Side-chain replacements in a minibinder against a Campylobacter coli WG repeat-containing protein

The starting design is a helical minibinder of 88 residues, modelled lying across an aromatic-rich surface of strands and loops on a WG repeat-containing protein from Campylobacter coli.

Starting binder: MTENDHNIIRLLKALFKKNFKKTGDKKKALALMVKDAAGILNLETLKALGITEPNVEAALYYFSRHYLKDDSDAPIVAENAYTKLLKQ

Target, possibly one domain of the full protein: MAKVELNGKYGFIDKNGEFVIESKFDYVWSFWEGLAGVKLNGRWGFIDRSGKIVIESKFDSGGHFSEGLAGVKLNGKWGFIDKNGEFVIKPNFDDAWYFREGLAKVGLNGKYGLIDKSGKIVIEPIFDDIDY

A model of the two together, with the target as the first chain:
């Protein structure tokens, strides 16, 4: 499946050049763990490989799925959603990275720390940066 | 997969820091970072290390948002930077 741009919109075609996902999005990410971030009408959501909207476009920004969770921004704060679009970690952070080996870097008040996949703070956000 | 993203982000961070220390200018440091990265992450090297286009895309996205402090349309910024990287 190949990403294409037509008339300033993004979609996907198959090996035969047939649209799997019509060119209607302002932007599309690559697929991660079966889902791709898409921007539609200024908001971010997620589609599956068939082009079905799995998570409606409602977020200010979003990352990619890693270890079953994706960082998303809602009303100016970052949290993490599962593949059903349900918050596992409610929006509370100023910045959020992707999960790697069970931990994700998060920002709060200009400082960085690490949380686990339940949202428990593993390293308090007191550092200017963490190389994780 | 996420290991490649991590390694690319660390590379971009190091190159940006070096060039910003050298130039004192964010725009110049970014241009030099892309040029330096293109020499290191050429198509042959990307293939040899098993680094995919999605890996580079994700790395540029998180780098742009976190280290360039540009969270507006960060995916589009990452796409444009990725295109410049491959054309260098």
């Amino acid at each position: 499946m190949a990403k294409v741009e037509l008339n300033g919109k993004y979609g996907f075609i198959d090996k035969n050049g047939e649209f799997v996902i019509e060119s209607k999005f302002d932007y599309v990410w690559s697929f991660w763990e079966g889902l791709a971030g898409v921007k539609l009408n200024g908001r971010w959501g997620f589609i599956d490989r068939s082009g079905k909207i799995v998570i409606e476009s409602k977020f200010d920004s979003g990352g990619h799925f890693s270890e079953g969770l994706a960082g998303v921004k809602l009303n100016g704060k970052w949290g993490f959603i599962d593949k059903n679009g349900e918050f596992v970690i409610k929006p509370n952070f100023d910045d959020a990275w992707y999960f790697r080996e069970g931990l994700a870097k998060v920002g709060l008040n200009g400082k960085y720390g690490l949380i686990d996949k339940s949202g428990k703070i593993v390293i308090e956000p007191i550092f200017d940066d963490i190389d994780y | 997969m996420t290991e490649n993203d991590h390694n690319i982000i660390r590379l971009l961070k190091a190159l940006f820091k070096k060039n910003f220390k050298k130039t004192g200018d964010k725009k110049k440091a970014l241009a030099l970072m892309v040029k330096d990265a293109a020499g290191i992450l050429n198509l042959e090297t990307l293939k040899a290390l098993g680094i995919t286009e999605p890996n580079v895309e994700a790395a540029l996205y998180y780098f742009s948002r976190h280290y360039l402090k540009d969270d507006s349309d960060a995916p589009i910024v990452a796409e444009n930077a990725y295109t410049k990287l491959l054309k260098q």

Binder helix 4 supplies the middle of the interface, setting Glu57, Tyr61, Tyr62, Arg65 and His66 against a stretch that includes target Trp29, His64, Trp78 and Trp97. Helix 1 lies by target Tyr98 and Arg100, while helix 5 covers target Tyr27 and reaches Lys39. All structures and outcomes here are computed, with each change judged from a predicted interface and nothing measured. Each variant is made from the parent sequence, meaning the best design up to that point.

1. Tyr61Asp replaces a helix 4 tyrosine that rests against target Trp29 and Gly63 and hydrogen bonds to target Ser61 and the Gly62 backbone. The variant is predicted to bind worse and is dropped. It cannot be placed reliably on the target, plausibly because a short, charged side chain offers neither the ring's surface nor the hydroxyl's reach.

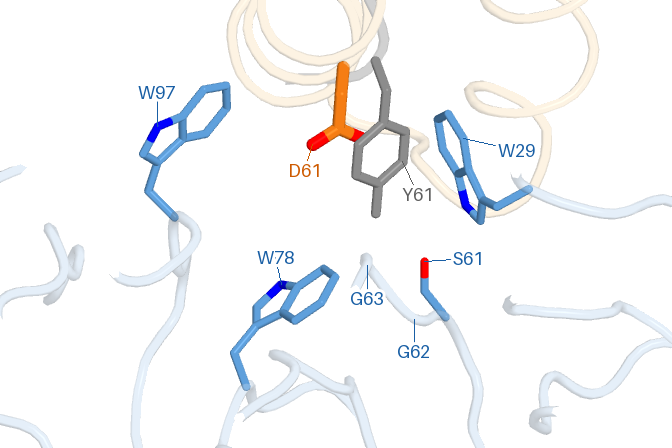
Tyr61Asp near target Trp29, Ser61 and Gly62, with the old side chain gray, the new one orange and target residues blue, as in all close-ups. Here and below, any dashes link polar atoms that lie close in one sampled model; a bond that most other predictions lack is treated as absent in the text.

2. Tyr61Leu puts a hydrophobic side chain in place of the same tyrosine, between target Trp29 and Ser61. This is also expected to reduce affinity, so the tyrosine stays. Again no convincing bound arrangement emerges. Hydrophobicity alone seems insufficient, which suggests that the site needs the flat ring, its hydrogen bonds, or both.

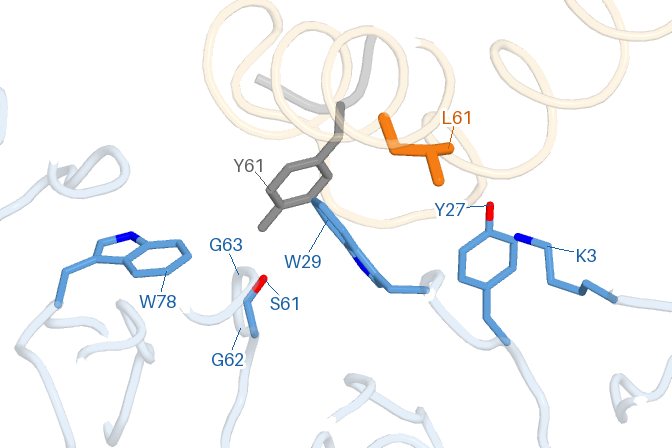
Tyr61Leu with target Trp29, Ser61, Gly62 and Gly63.

3. Glu57Leu changes a helix 4 glutamate that forms a salt bridge with target Lys3, hydrogen bonds to Tyr27 and Ser30, and leans on Trp29. The replacement is predicted to be harmless, but it is not kept. The leucine lies against target Trp32, and the binder backbone gains hydrogen bonds to target Trp29 and Trp44, which may offset the lost polar contacts.

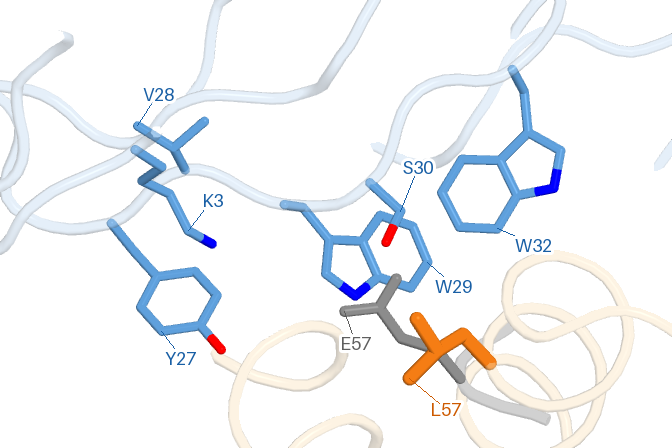
Glu57Leu with target Lys3, Tyr27, Ser30 and Trp32.

4. Glu57Arg/Arg65Met reverses the charge facing target Lys3 and removes a helix 4 arginine that lies on target Trp78, pairs with Asp95 and hydrogen bonds to the Ala96 backbone. The pair comes out behind in the prediction and is discarded. No dependable complex is modelled. Repulsion from target Lys3 and loss of the arginine's contacts are both reasonable causes, but they cannot be separated here.

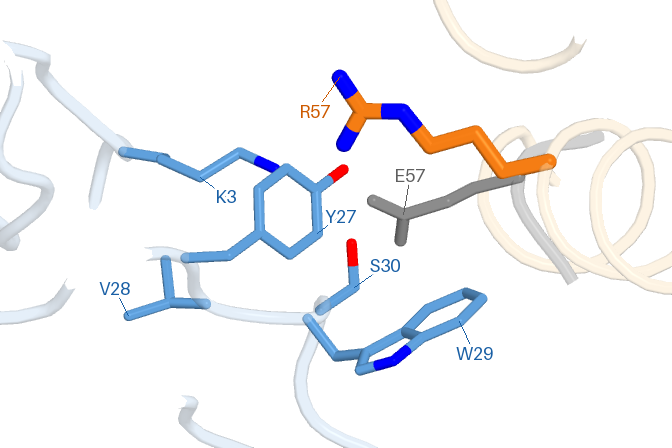
Glu57Arg near target Lys3, Tyr27 and Ser30, with the variant laid onto the parent's pose.

5. Tyr61Ser/Pro75Asp shrinks the tyrosine that reaches target Ser61 and replaces a helix 5 proline nestled among target Tyr27, Trp29 and Trp44. This variant is predicted to bind more weakly, and the parent sequence stands. Its position on the target is uncertain. Losing the tyrosine could be enough, given variants 1 and 2, so the cost of changing the proline is unknown.

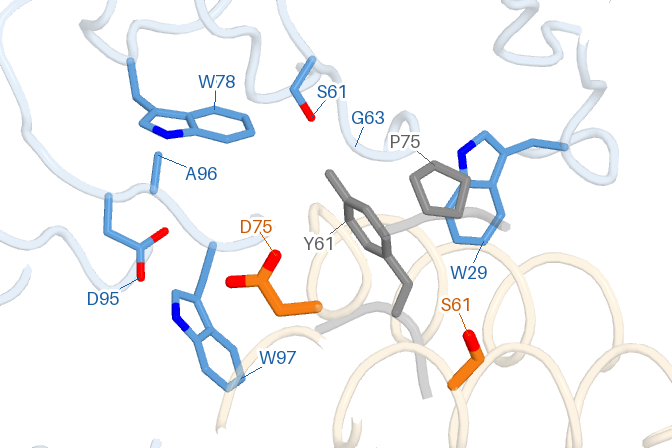
Tyr61Ser/Pro75Asp overlaid on the parent's pose, with target Trp29, Ser61 and Trp78.

6. Met1Arg alters the binder's first residue, which sits in a loop against target Trp32. Predicted affinity is essentially unchanged, and methionine is retained. The arginine finds no lasting partner. Binder Thr2 now touches target Arg100 while binder Glu3 loses its salt bridge there, suggesting that this end can rearrange at little cost.

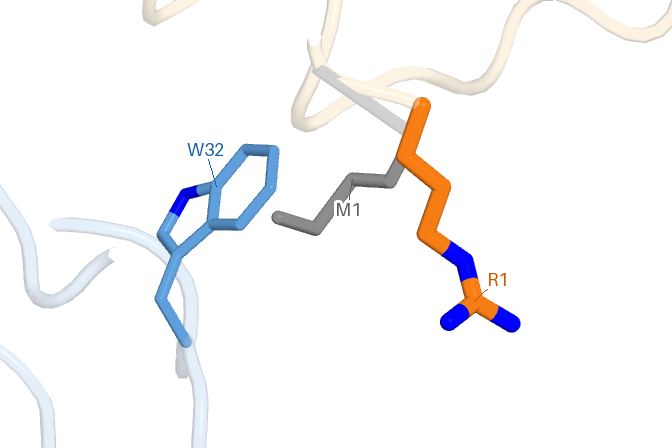
Met1Arg beside target Trp32.

7. Phe63Val trims a helix 4 residue that has no consistent contact with the target. It comes out ahead in the prediction and joins the parent sequence. The valine only grazes target Trp97. Elsewhere, binder Ile76 meets target Trp44 and binder Asn80 meets target Tyr27, while binder Glu57 lets go of target Lys3, Tyr27 and Trp29. A smaller side chain may let the helices settle differently, but its own contacts do not explain the gain.

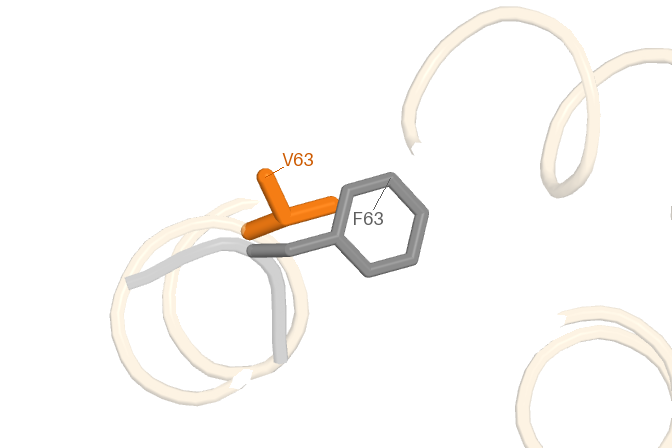
Phe63Val, with no target residue close enough to be drawn.

8. Asp73Lys reverses the charge of a helix 5 residue that forms a salt bridge with target Lys39. The replacement is predicted to be harmful and is left out. The new lysine holds no steady contact, binder Ile76 leaves target Tyr27 and Trp44, and binder Tyr61 loses its hydrogen bond to target Ser61, although binder Glu57 recovers its earlier partners. Target Lys39 probably favors an acidic neighbor and repels a basic one.

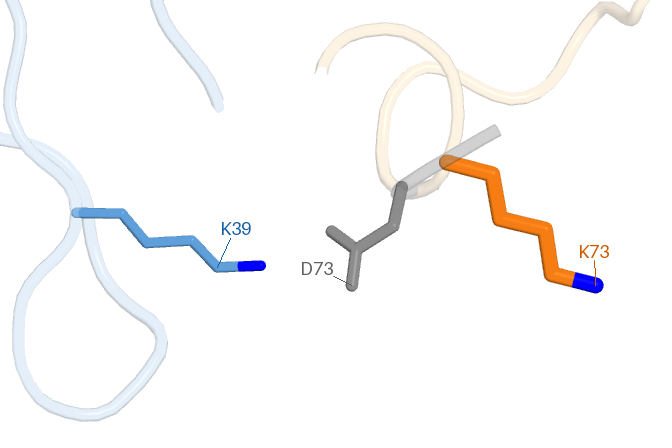
Asp73Lys beside target Lys39.

9. Glu79Tyr replaces a helix 5 glutamate that touches and hydrogen bonds to target Tyr27. The variant is predicted to bind better and becomes the parent sequence. The tyrosine merely brushes target Lys3 and Tyr27, while binder Glu57 regains target Lys3, Tyr27 and Trp29. Removing a competing acid may help, although the same contacts return in variant 8 without a net benefit, so they are at most a partial explanation.

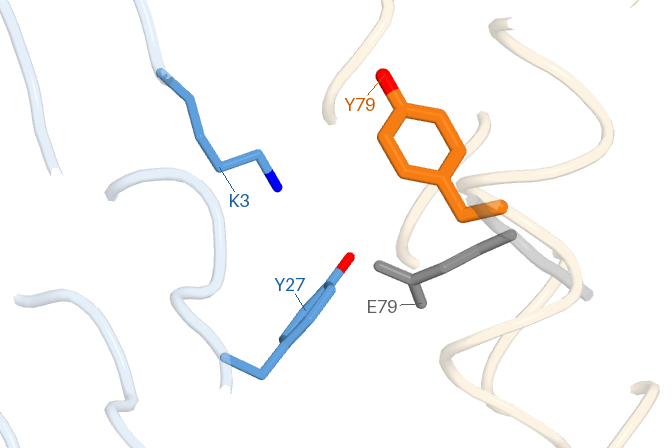
Glu79Tyr with target Lys3 and Tyr27.

10. Lys13His changes a helix 1 lysine that pairs with target Asp129 and Asp131 but also sits near the positive charge of target Lys105. The prediction comes out level, so lysine remains. Histidine makes only glancing contact with target Trp97 and Asp129. Giving up attraction and repulsion together may roughly cancel.

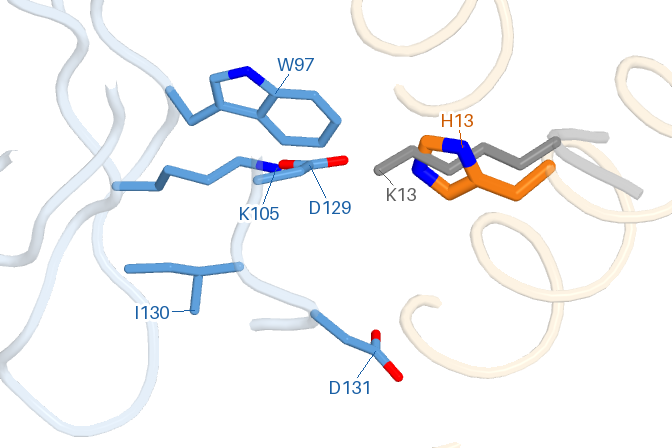
Lys13His with target Trp97, Lys105, Asp129 and Asp131.

11. Pro54Gly removes a helix 4 proline ring that rests on target Ser30 and Trp32. No real change in affinity is expected, and the replacement is not adopted. Glycine scarcely reaches either residue, which suggests that the proline's packing contributes little.

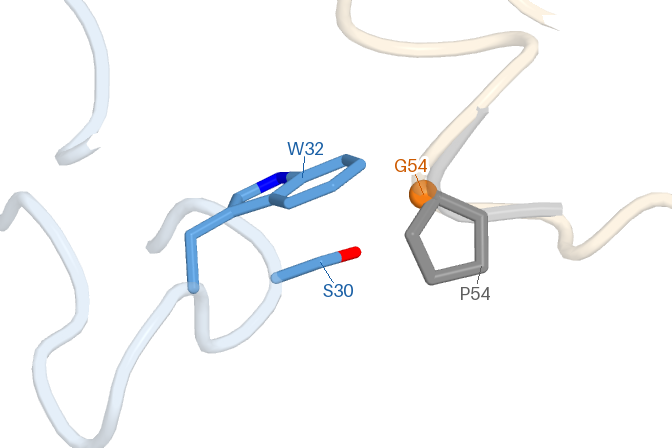
Pro54Gly beside target Ser30 and Trp32.

12. Asp71Arg/Ile76Leu changes a loop aspartate that pairs with target Lys73 and touches Ser61 and Trp78, along with a helix 5 isoleucine lying on target Tyr27 and Trp44. Together they are expected to reduce affinity, and neither is kept. The arginine pairs with target Asp95 and hydrogen bonds to Tyr112, while the leucine contacts target Tyr27, Trp29 and Trp44. These contacts look favorable and do not explain the result. Losing the bridge to target Lys73 may matter, but neither replacement is tested alone.

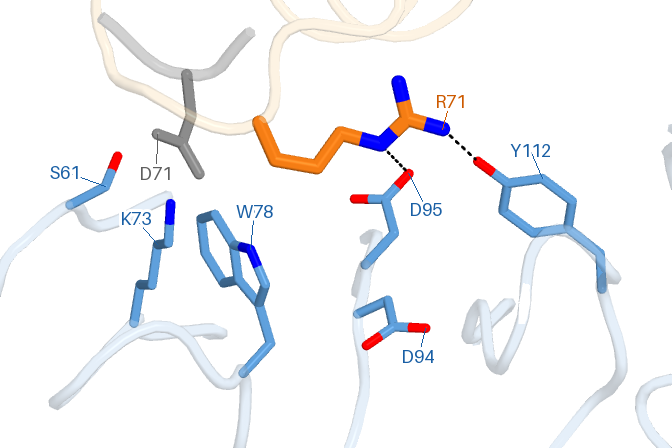
Asp71Arg with target Lys73, Trp78, Asp95 and Tyr112.

13. Ile9Leu reshapes a helix 1 side chain that sits against target Trp97 and Tyr98. The variant is predicted to bind about as well, leaving the parent sequence unchanged. Leucine keeps only the tryptophan contact, and binder Lys13 loses its bridge to target Asp129. This part of the interface appears to tolerate somewhat looser packing.

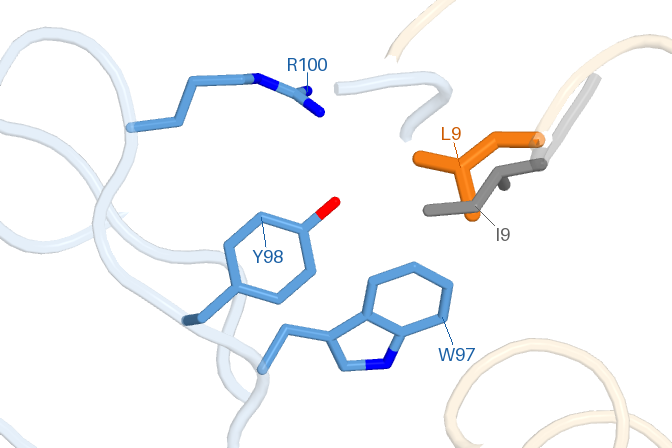
Ile9Leu with target Trp97, Tyr98 and Arg100.

14. Asp5Val/Ile76Glu replaces a helix 1 aspartate that just skims target Trp32 and the helix 5 isoleucine on target Tyr27 and Trp44. This variant is predicted to bind far more tightly, and both replacements enter the parent sequence. Valine settles against target Trp32, while glutamate lies along target Tyr27 and Trp29 and forms a salt bridge with Lys39. On helix 4, binder Ala58 meets target Trp32, and binder Glu57 hydrogen bonds to target His64 in place of binder Tyr62. A nonpolar group on a tryptophan and an acid by a lysine are both plausible contributors, though this variant cannot apportion the gain.

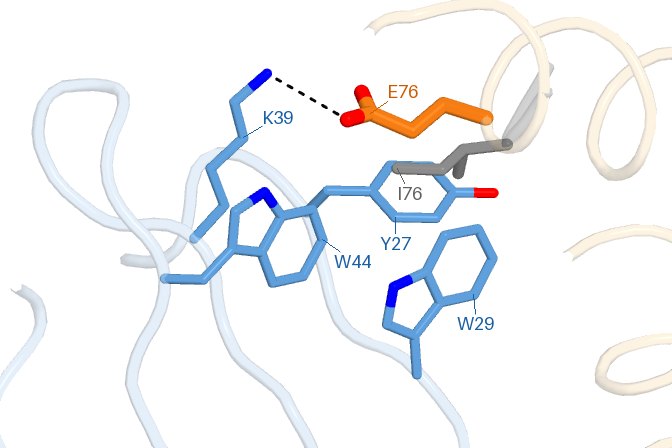
Ile76Glu with target Tyr27, Trp29, Lys39 and Trp44.

15. Pro54Asp puts an acid in place of the helix 4 proline beside target Ser30 and Trp32. It is predicted to be harmless, with no gain to carry forward. Aspartate keeps contact with the serine alone. As with glycine, the proline's contact with the tryptophan seems dispensable.

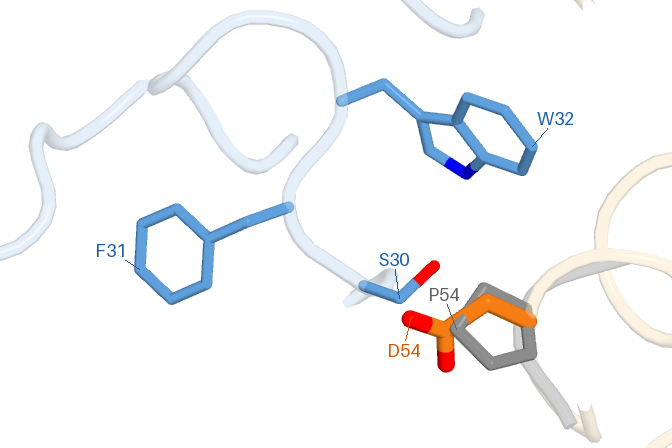
Pro54Asp with target Ser30, Phe31 and Trp32.

16. Arg10Lys changes a helix 1 arginine that pairs with target Asp131 in the starting design but has no stable partner in the current parent sequence. Predicted binding stays about the same, and arginine is kept. Lysine also stays clear of the target, so a swap that preserves the charge probably has little to disturb.

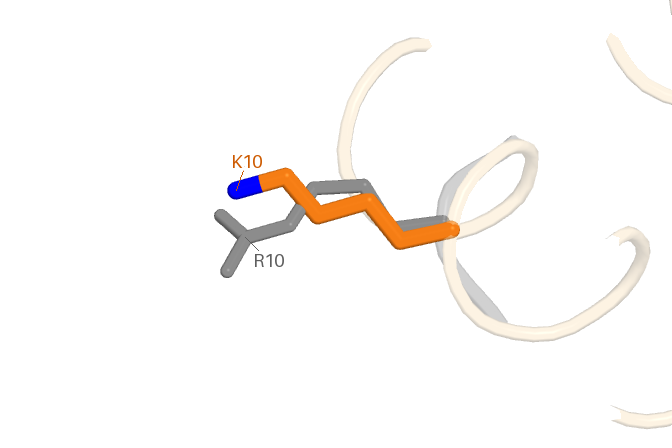
Arg10Lys, with no target residue near enough to show.

17. Glu76Asp shortens the helix 5 glutamate that runs along target Tyr27 and Trp29 to Lys39. The variant comes out behind in the prediction, so glutamate stays. Aspartate still touches both rings but loses the salt bridge, and binder Glu57 loses its hydrogen bond to target His64, though binder Asn80 gains one to target Tyr10. Since the charge is the same, the likely issue is reach, with glutamate's extra methylene bringing the carboxylate to the lysine.

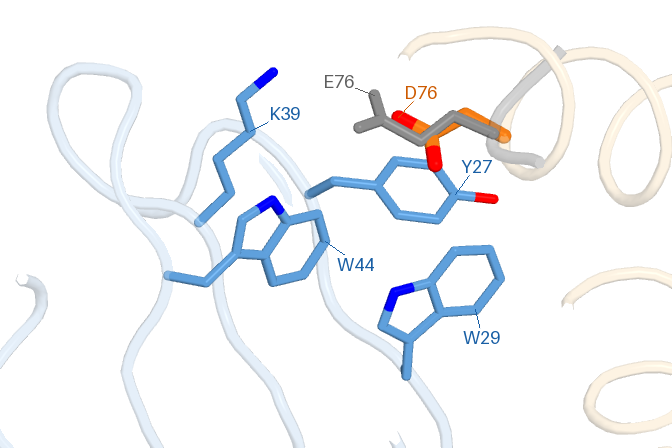
Glu76Asp with target Tyr27, Trp29 and Lys39.

The best design overall is variant 14, which carries Asp5Val/Phe63Val/Ile76Glu/Glu79Tyr. Its interface is modelled with confidence, and it is predicted to bind far better than the starting design.

Final binder: MTENVHNIIRLLKALFKKNFKKTGDKKKALALMVKDAAGILNLETLKALGITEPNVEAALYYVSRHYLKDDSDAPEVAYNAYTKLLKQ

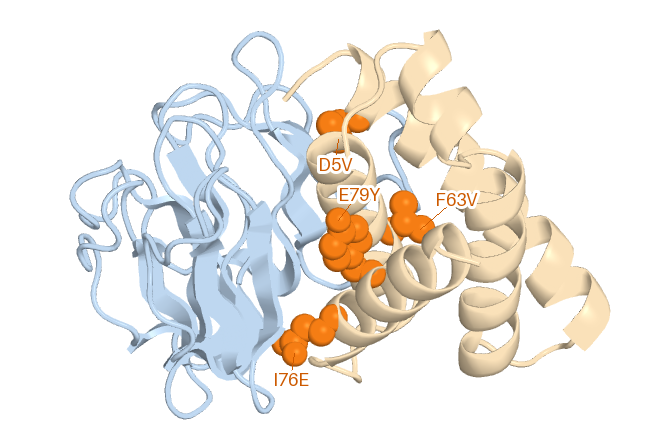
The whole final complex, with the target pale blue, the binder pale orange and the side chains that differ from the start as orange spheres.

For this target, the predictions favor a binder centered on helix 4, with a tyrosine at position 61 whose ring meets target Trp29 and whose hydroxyl can reach target Ser61 and Gly62. Binder Tyr62, Arg65 and His66 cover the neighboring patch around target Trp78, Asp95 and Trp97. The case for keeping these three rests mostly on their contacts, since only the arginine is varied, and never alone.

On helix 5, the predictions favor acids that can reach target Lys39, namely aspartate at binder position 73 and glutamate at 76. They also prefer valine to phenylalanine at binder position 63 and tyrosine to glutamate at 79, possibly for indirect reasons, although that tyrosine does rest on target Trp29 in the final complex. A small hydrophobic residue at binder position 5 appears to suit target Trp32, with the caveat that its own contribution is not isolated.

Binder positions 1, 9, 10, 13 and 54 accept the replacements tried without predicted benefit, and position 57 accepts leucine in the starting design. What the predictions disfavor in the binder is losing Tyr61, placing a lysine at 73 opposite target Lys39, or shortening the acid at 76. Arginine at binder position 57 or 71, methionine at 65, aspartate at 75 and leucine at 76 also deserve caution, though each comes out behind only as part of a pair.